Interviewer: The target is [ribosomal protein bS18]-alanine N-acetyltransferase from Micrococcaceae.

Target sequence: MSVELRAMTAGDIPAVHQLETELFPEDAWPLAGFESELAQADTRKYWVYEDEGRVIGYAGLCTVLPISDVQTIAISPEYQGQGLGRKMMNLLIDTARELKALDVMLEVRFDNPTAINLYESLGFTTIHRRPRYYKGGIDALIMRLQLEKETNA

Starting minibinder: MIEKAEELFDKILEKFKDSKNENIQKLVFYITIYYEEIFEKIEERKDKKLFKELKEILKEFLEDKESMESLKIFYKKMSILKKKVKKNQ

Predicted structure:
């Protein structure tokens, strides 16, 4: 695989922030937001996708037991549609499971059916809807994956 | 002497309204979602037993010393009660 998945470092923050502002021009986290997240290493874990030295995706997980919360997940448009989002989500879910979380939570725009379909295929379900949460009056769906599923084998 | 569940939960929210700790705010946010669902089901079903259980969880937390550990216990108890409400044994 030519795209490498690795832990995010402080040195990645400028590139991550640049991509963040390109992907979320109205709702981008400030650079200091990423700095704050990495400084809280006890509860935060962040990763990047890298292609020949270029950051092309990132995600972060915050775990305060018993909850893991997907803080952000983004893939550059040029790299979308190649399964990278699913692979990153599986990493986040596996990490939450290793940390013994009971639930993984995320927020997503209600008008993003591609992301919602991905999350539903991974077992997430909508538990709440926040009206006018995003700029432009766009609702957010709060989705949850319960990690202790039934299904004894 | 007898308080409504809404009054107890409002007191809980009041304790954290000015907190700048992101971990506390996140836990409180999800507890609030669970509380709202539980309360809706209790009213819908007029379930006095579940109402008493909810109030006991809220009172127990209010009487405990405020800490991250007590908040995690509160989350867990609310999560268990939510599952019980959904099963509707």

Designer: All structures and outcomes here are model predictions, untested by experiment.

Interviewer: What does Y34H do?

Designer: Predicted binding is weaker. Tyr34, on the binder's helix 2, hydrogen-bonds to the target's Asp103 and Arg144. Histidine may be too short to reach them, and the variant has no reliable pose.

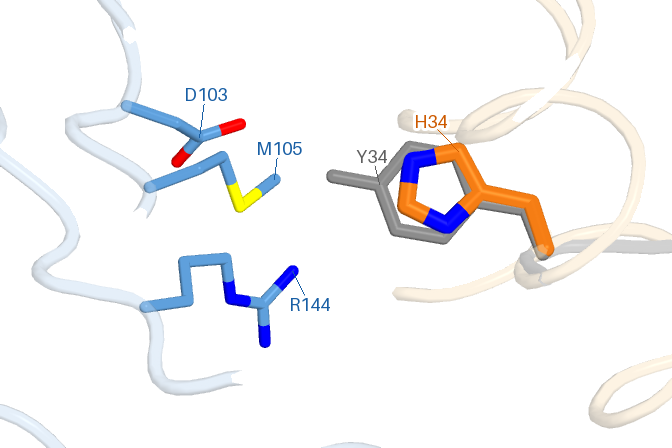
Y34H overlaid on the earlier pose near Asp103, Met105 and Arg144, with the old side chain gray, the new orange and target residues blue. These views use one predicted model apiece and draw its polar contacts as dashes; the description keeps to bonds found in a majority of the models.

Interviewer: And Y30R, on the same helix?

Designer: It ranks lower, with its placement uncertain. Tyr30 lies against the target's Ile67, Asp69 and Met105 and hydrogen-bonds to Asp69. A flexible, charged arginine probably suits this partly greasy patch less than a ring does.

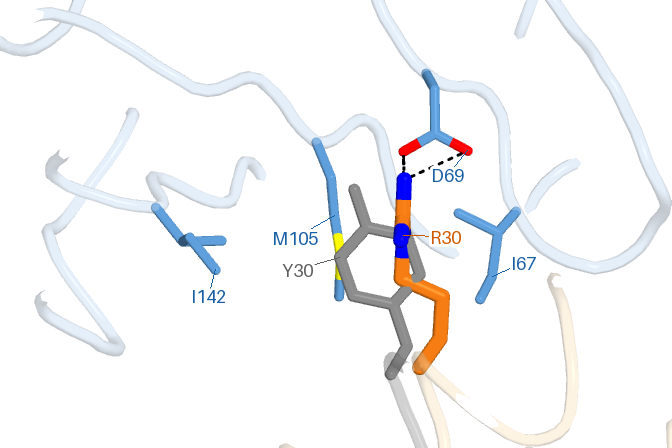
Y30R with the target's Ile67, Asp69, Met105 and Ile142.

Interviewer: What about E36S+Y75G?

Designer: The pair underperforms in silico and yields no trustworthy pose. Glu36 only grazes the target's His128, while Tyr75, on helix 4, covers its Pro66 and Ile67 and hydrogen-bonds to Asp103. Losing that ring is the likelier cause, though the edits aren't separated.

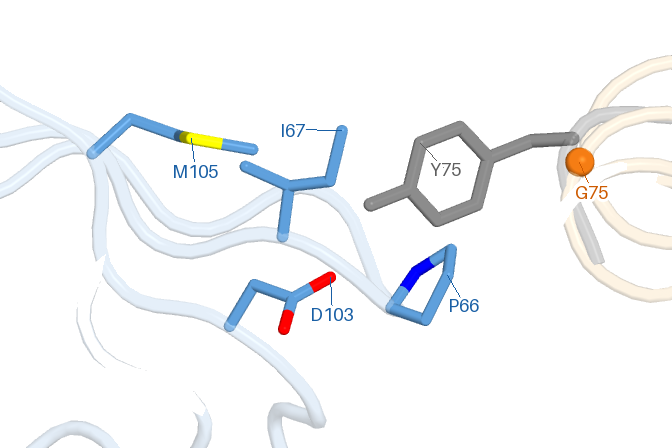
Y75G overlaid on the earlier pose, near the target's Pro66, Ile67, Asp103 and Met105.

Interviewer: How does E22F+Y30R fare?

Designer: It ranks lower, again without a clear pose. Glu22, on helix 2, only skims the target's Gln40 and Arg44. Y30R already underperforms alone, and phenylalanine doesn't rescue it.

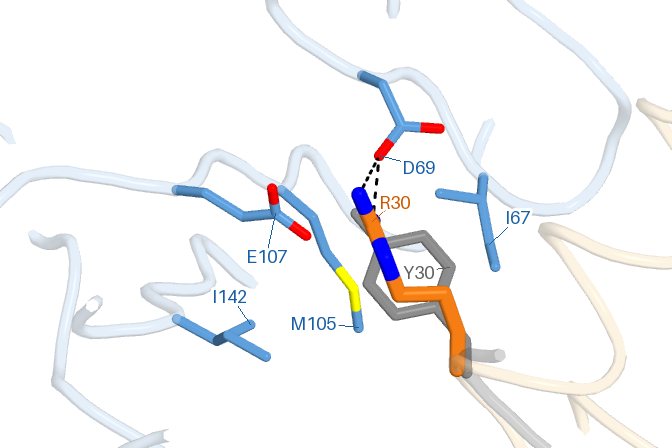
Y30R amid the target's Ile67, Asp69, Met105, Glu107 and Ile142.

Interviewer: And K26Y+M68D?

Designer: This is expected to be a weaker binder, with no dependable pose. Lys26, on helix 2, forms a salt bridge with the target's Asp69, which tyrosine cannot do. Met68 has no lasting target contact, but aspartate there could unsettle helix 4, so either edit may be responsible.

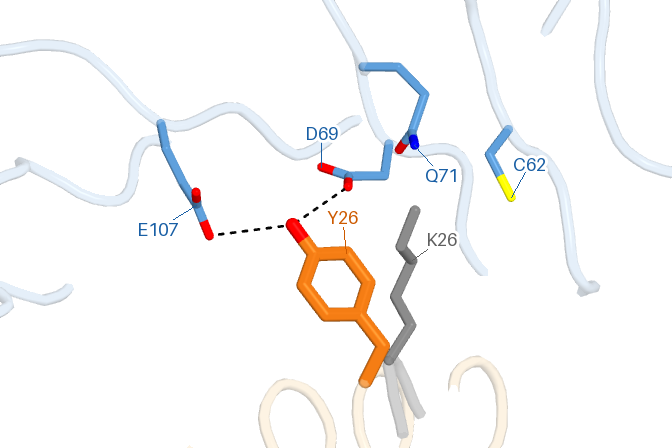
K26Y with the target's Cys62, Asp69, Gln71 and Glu107.

Interviewer: What happens with Y30H?

Designer: The modelled interaction gets much stronger, making this the best design so far. His30 keeps tyrosine's packing on the target's Ile67 and Met105 but gives up Asp69. Elsewhere, the binder's Asn23 leaves Val64, while its Phe29 gains His128, Tyr34 gains Gln146, and Lys83 hydrogen-bonds to the Leu147 backbone. A smaller ring may let both helices settle better.

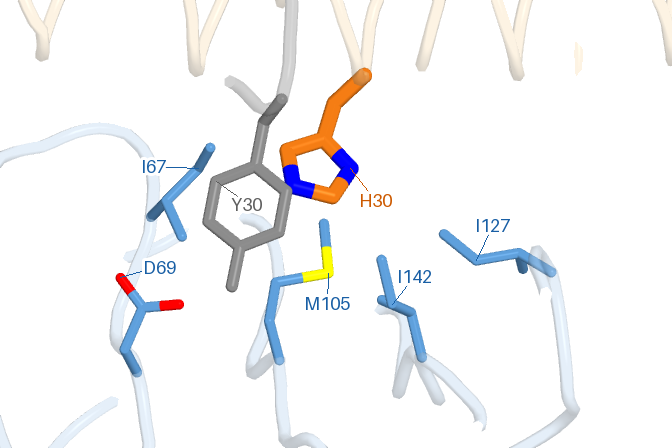
Y30H among the target's Ile67, Asp69, Met105, Ile127 and Ile142.

Interviewer: With His30 carried forward, what does Y34I+S79L do?

Designer: It ranks far lower and cannot be placed reliably. Tyr34 now hydrogen-bonds to the target's Asp103 and Gln146, and Ser79, on helix 4, also bonds to Gln146. Neither replacement side chain can hydrogen-bond, so either could be costly.

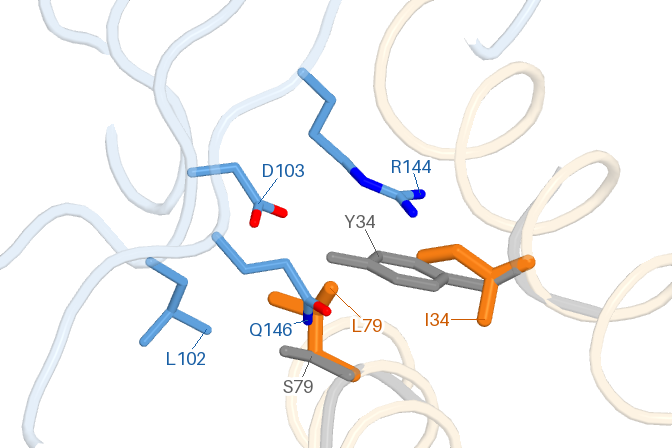
Y34I+S79L overlaid on the earlier pose, near the target's Leu102, Asp103, Arg144 and Gln146.

Interviewer: And S79L alone?

Designer: Predicted binding is much weaker. Leucine trades serine's hydrogen bond to the target's Gln146 for packing on Leu102, and the binder's Tyr34 loses its Gln146 bond too. The binder's Lys26 and His30 gain bonds to Gln71 and Asp69, apparently without compensating. This spot seems to prefer something small and polar.

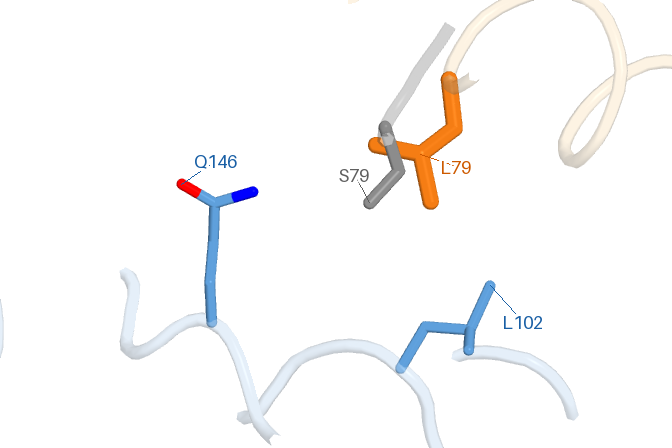
S79L beside the target's Leu102 and Gln146.

Interviewer: What about N23K+K76E?

Designer: It outperforms in silico and becomes the best design so far. The contacts don't explain why: binder position 23 still just brushes the target's Val64, position 76 still rests on Leu102, and the binder's Leu27 loses Ile67. Neither edit can be credited separately.

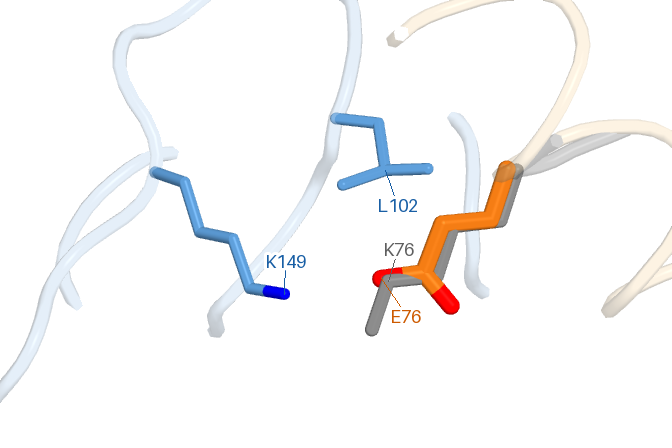
K76E with the target's Leu102 and Lys149.

Interviewer: Keeping those edits, what does Y34I do?

Designer: The modelled interaction gets much weaker, and no convincing pose emerges. Tyr34 lies against the target's Arg144 and Gln146 while hydrogen-bonding to Asp103 and Gln146. Since histidine also falls short, the site probably needs tyrosine's reach and hydroxyl together.

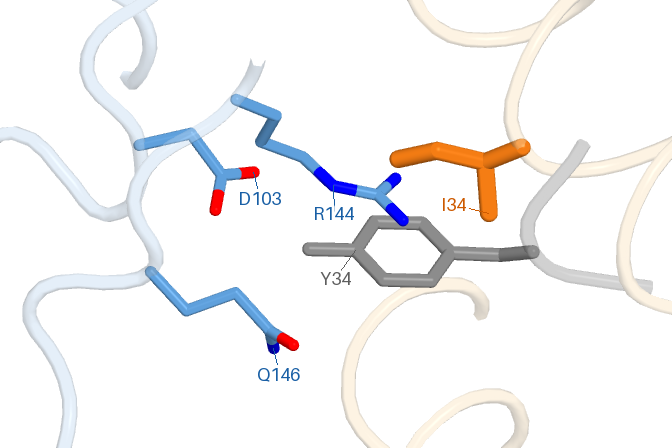
Y34I with the target's Asp103, Arg144 and Gln146.

Interviewer: And K83E, on helix 4?

Designer: It ranks far lower. Lys83 rests on the target's Gln146 and donates a hydrogen bond to the Leu147 backbone. Glutamate instead pairs with Arg144, and the pose shifts, pulling the binder's Phe29 off His128 and Ile33 off Ile127. New salt bridges, including one from the binder's Glu22 to Arg44, seem not to repay those losses.

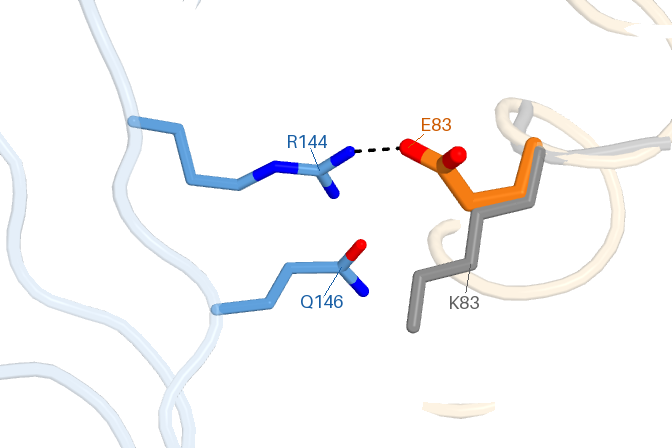
K83E near the target's Arg144 and Gln146, with the old binder overlaid on the new pose.

Interviewer: How does Y75L fare?

Designer: It is expected to be a much weaker binder, with its pose unresolved. Tyr75 spans the target's Pro66, Ile67, Leu102 and Asp103, hydrogen-bonding to the last. Leucine stays hydrophobic but, like glycine, lacks the broad ring and hydroxyl this patch appears to need.

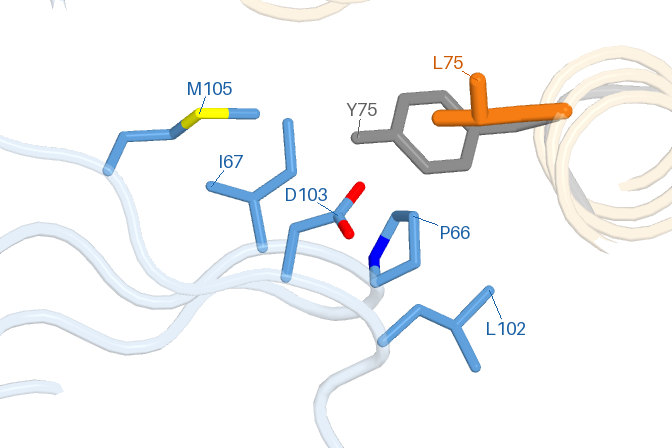
Y75L overlaid on the earlier pose, near the target's Pro66, Ile67, Leu102, Asp103 and Met105.

Interviewer: What about L27A+K82S?

Designer: Predicted binding is much weaker. On helix 2, alanine gives up Leu27's packing on the target's Pro66 and hardly reaches Ile67. On helix 4, serine removes a positive charge near the target's Arg144, but the binder's Lys86 moves close instead. The binder's Lys72 and Ser79 also lose hydrogen bonds. Lost packing may matter, though neither edit is isolated.

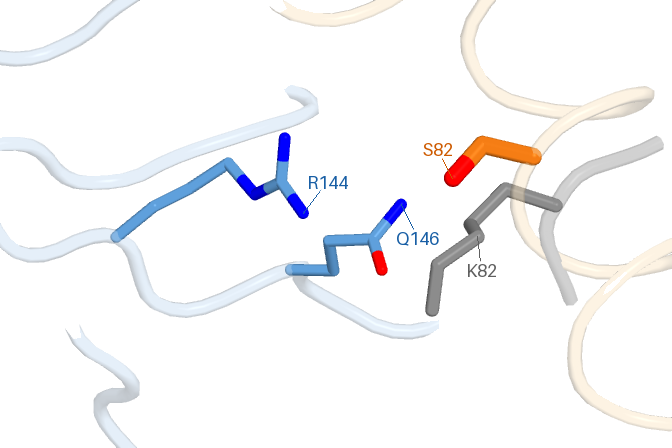
K82S beside the target's Arg144 and Gln146.

Interviewer: And I33Y, on helix 2?

Designer: It underperforms in silico by a wide margin. Tyrosine keeps isoleucine's contact with the target's Ile127 and adds His128, but the binder's Phe29 loses His128 and Lys26 loses Ile67. Despite some new packing elsewhere, the bulkier ring may disturb its neighbours.

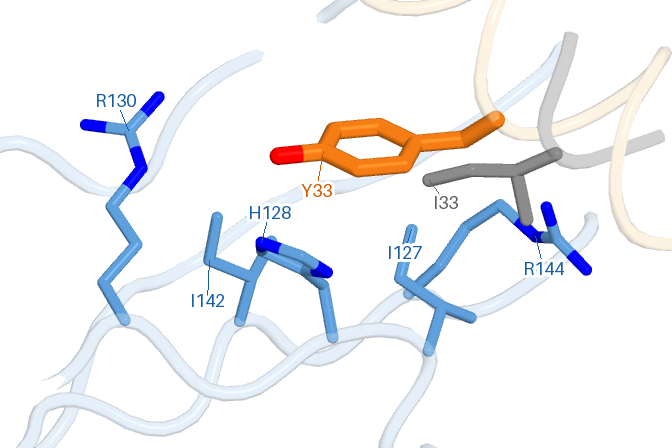
I33Y among the target's Ile127, His128, Arg130, Ile142 and Arg144.

Interviewer: What does E37Y+K83R do?

Designer: It ranks far lower and lacks a credible pose. Tyrosine cannot keep the salt bridge from Glu37, on helix 2, to the target's Arg144. Arginine preserves Lys83's charge but may fit less well against the target's Gln146 and Leu147. Either could account for the drop.

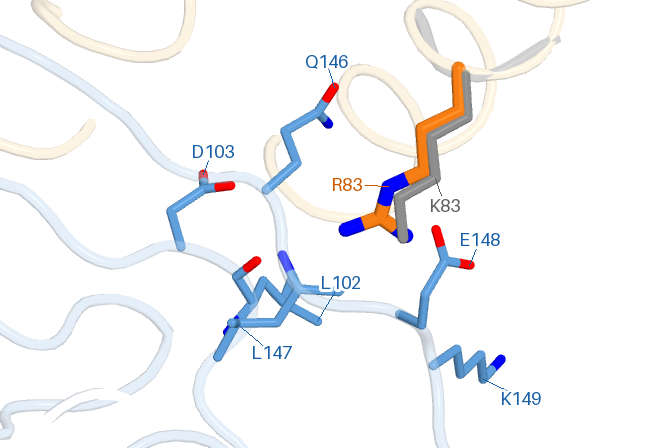
K83R overlaid on the earlier pose, near the target's Leu102, Asp103, Gln146, Leu147, Glu148 and Lys149.

Interviewer: And K26P?

Designer: The modelled interaction gets much weaker, leaving the placement uncertain. Lys26 lies along the target's Ile67 and pairs with Asp69. Proline, like tyrosine, forfeits that salt bridge, and it may also distort helix 2.

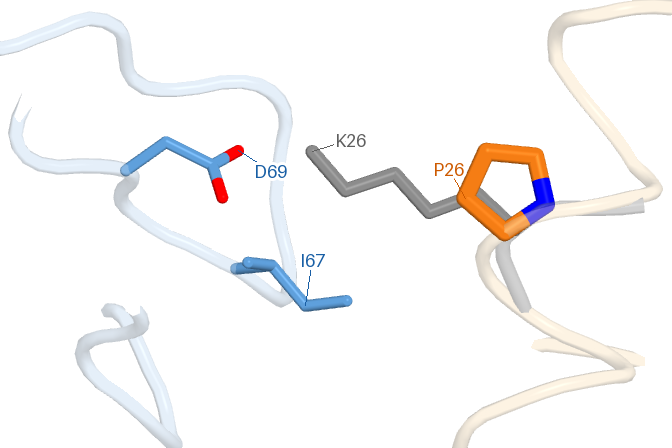
K26P overlaid on the earlier pose, beside the target's Ile67 and Asp69.

Interviewer: What about K72Y, on helix 4?

Designer: Predicted binding is much weaker. Lys72 hydrogen-bonds to the backbone of the target's Leu65, in a loop. Tyrosine instead lies against Leu65 and Pro66, and the binder's Ile33 gains His128. The added packing apparently cannot replace that bond.

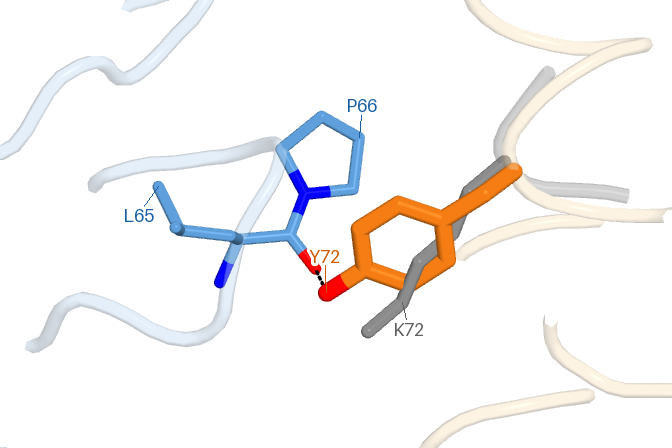
K72Y with the target's Leu65 and Pro66.

Interviewer: Which design is best overall?

Designer: The one carrying N23K+Y30H+K76E, which ranks far higher than the start and has a confidently predicted interface.

Final sequence: MIEKAEELFDKILEKFKDSKNEKIQKLVFHITIYYEEIFEKIEERKDKKLFKELKEILKEFLEDKESMESLKIFYEKMSILKKKVKKNQ

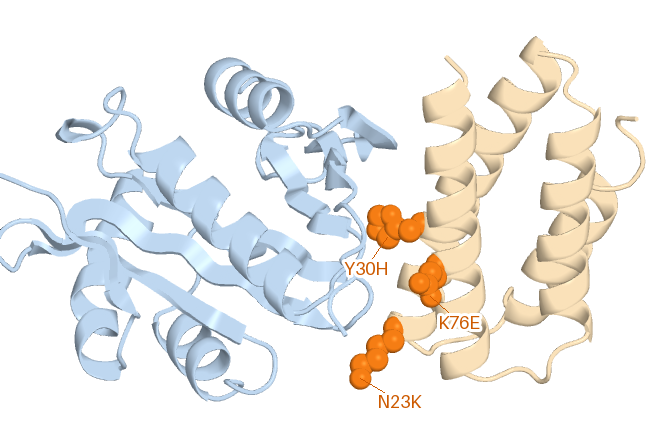
The final complex, with the target pale blue, the binder pale orange and the side chains that differ from the start as orange spheres.

Interviewer: What does this target want from a binder?

Designer: The predictions favor a compact ring, histidine, at binder position 30 against the target's Ile67 and Met105. They favor tyrosines at 34 and 75, both hydrogen-bonding to its Asp103, and a small polar serine at 79 for its Gln146. Lysines suit 26, facing the target's Asp69, and 72 and 83, reaching its loop backbones. The binder's Leu27, Phe29 and Ile33 supply packing and Glu37 pairs with the target's Arg144, though only Ile33 among these is changed alone.

The predictions disfavor arginine at 30, shortening the tyrosines at 34 and 75, adding bulk at 33 or 79, proline at 26 and reversing the charge at 83. They also discourage trading the hydrogen bonds at 72 and 79 for hydrophobic contact.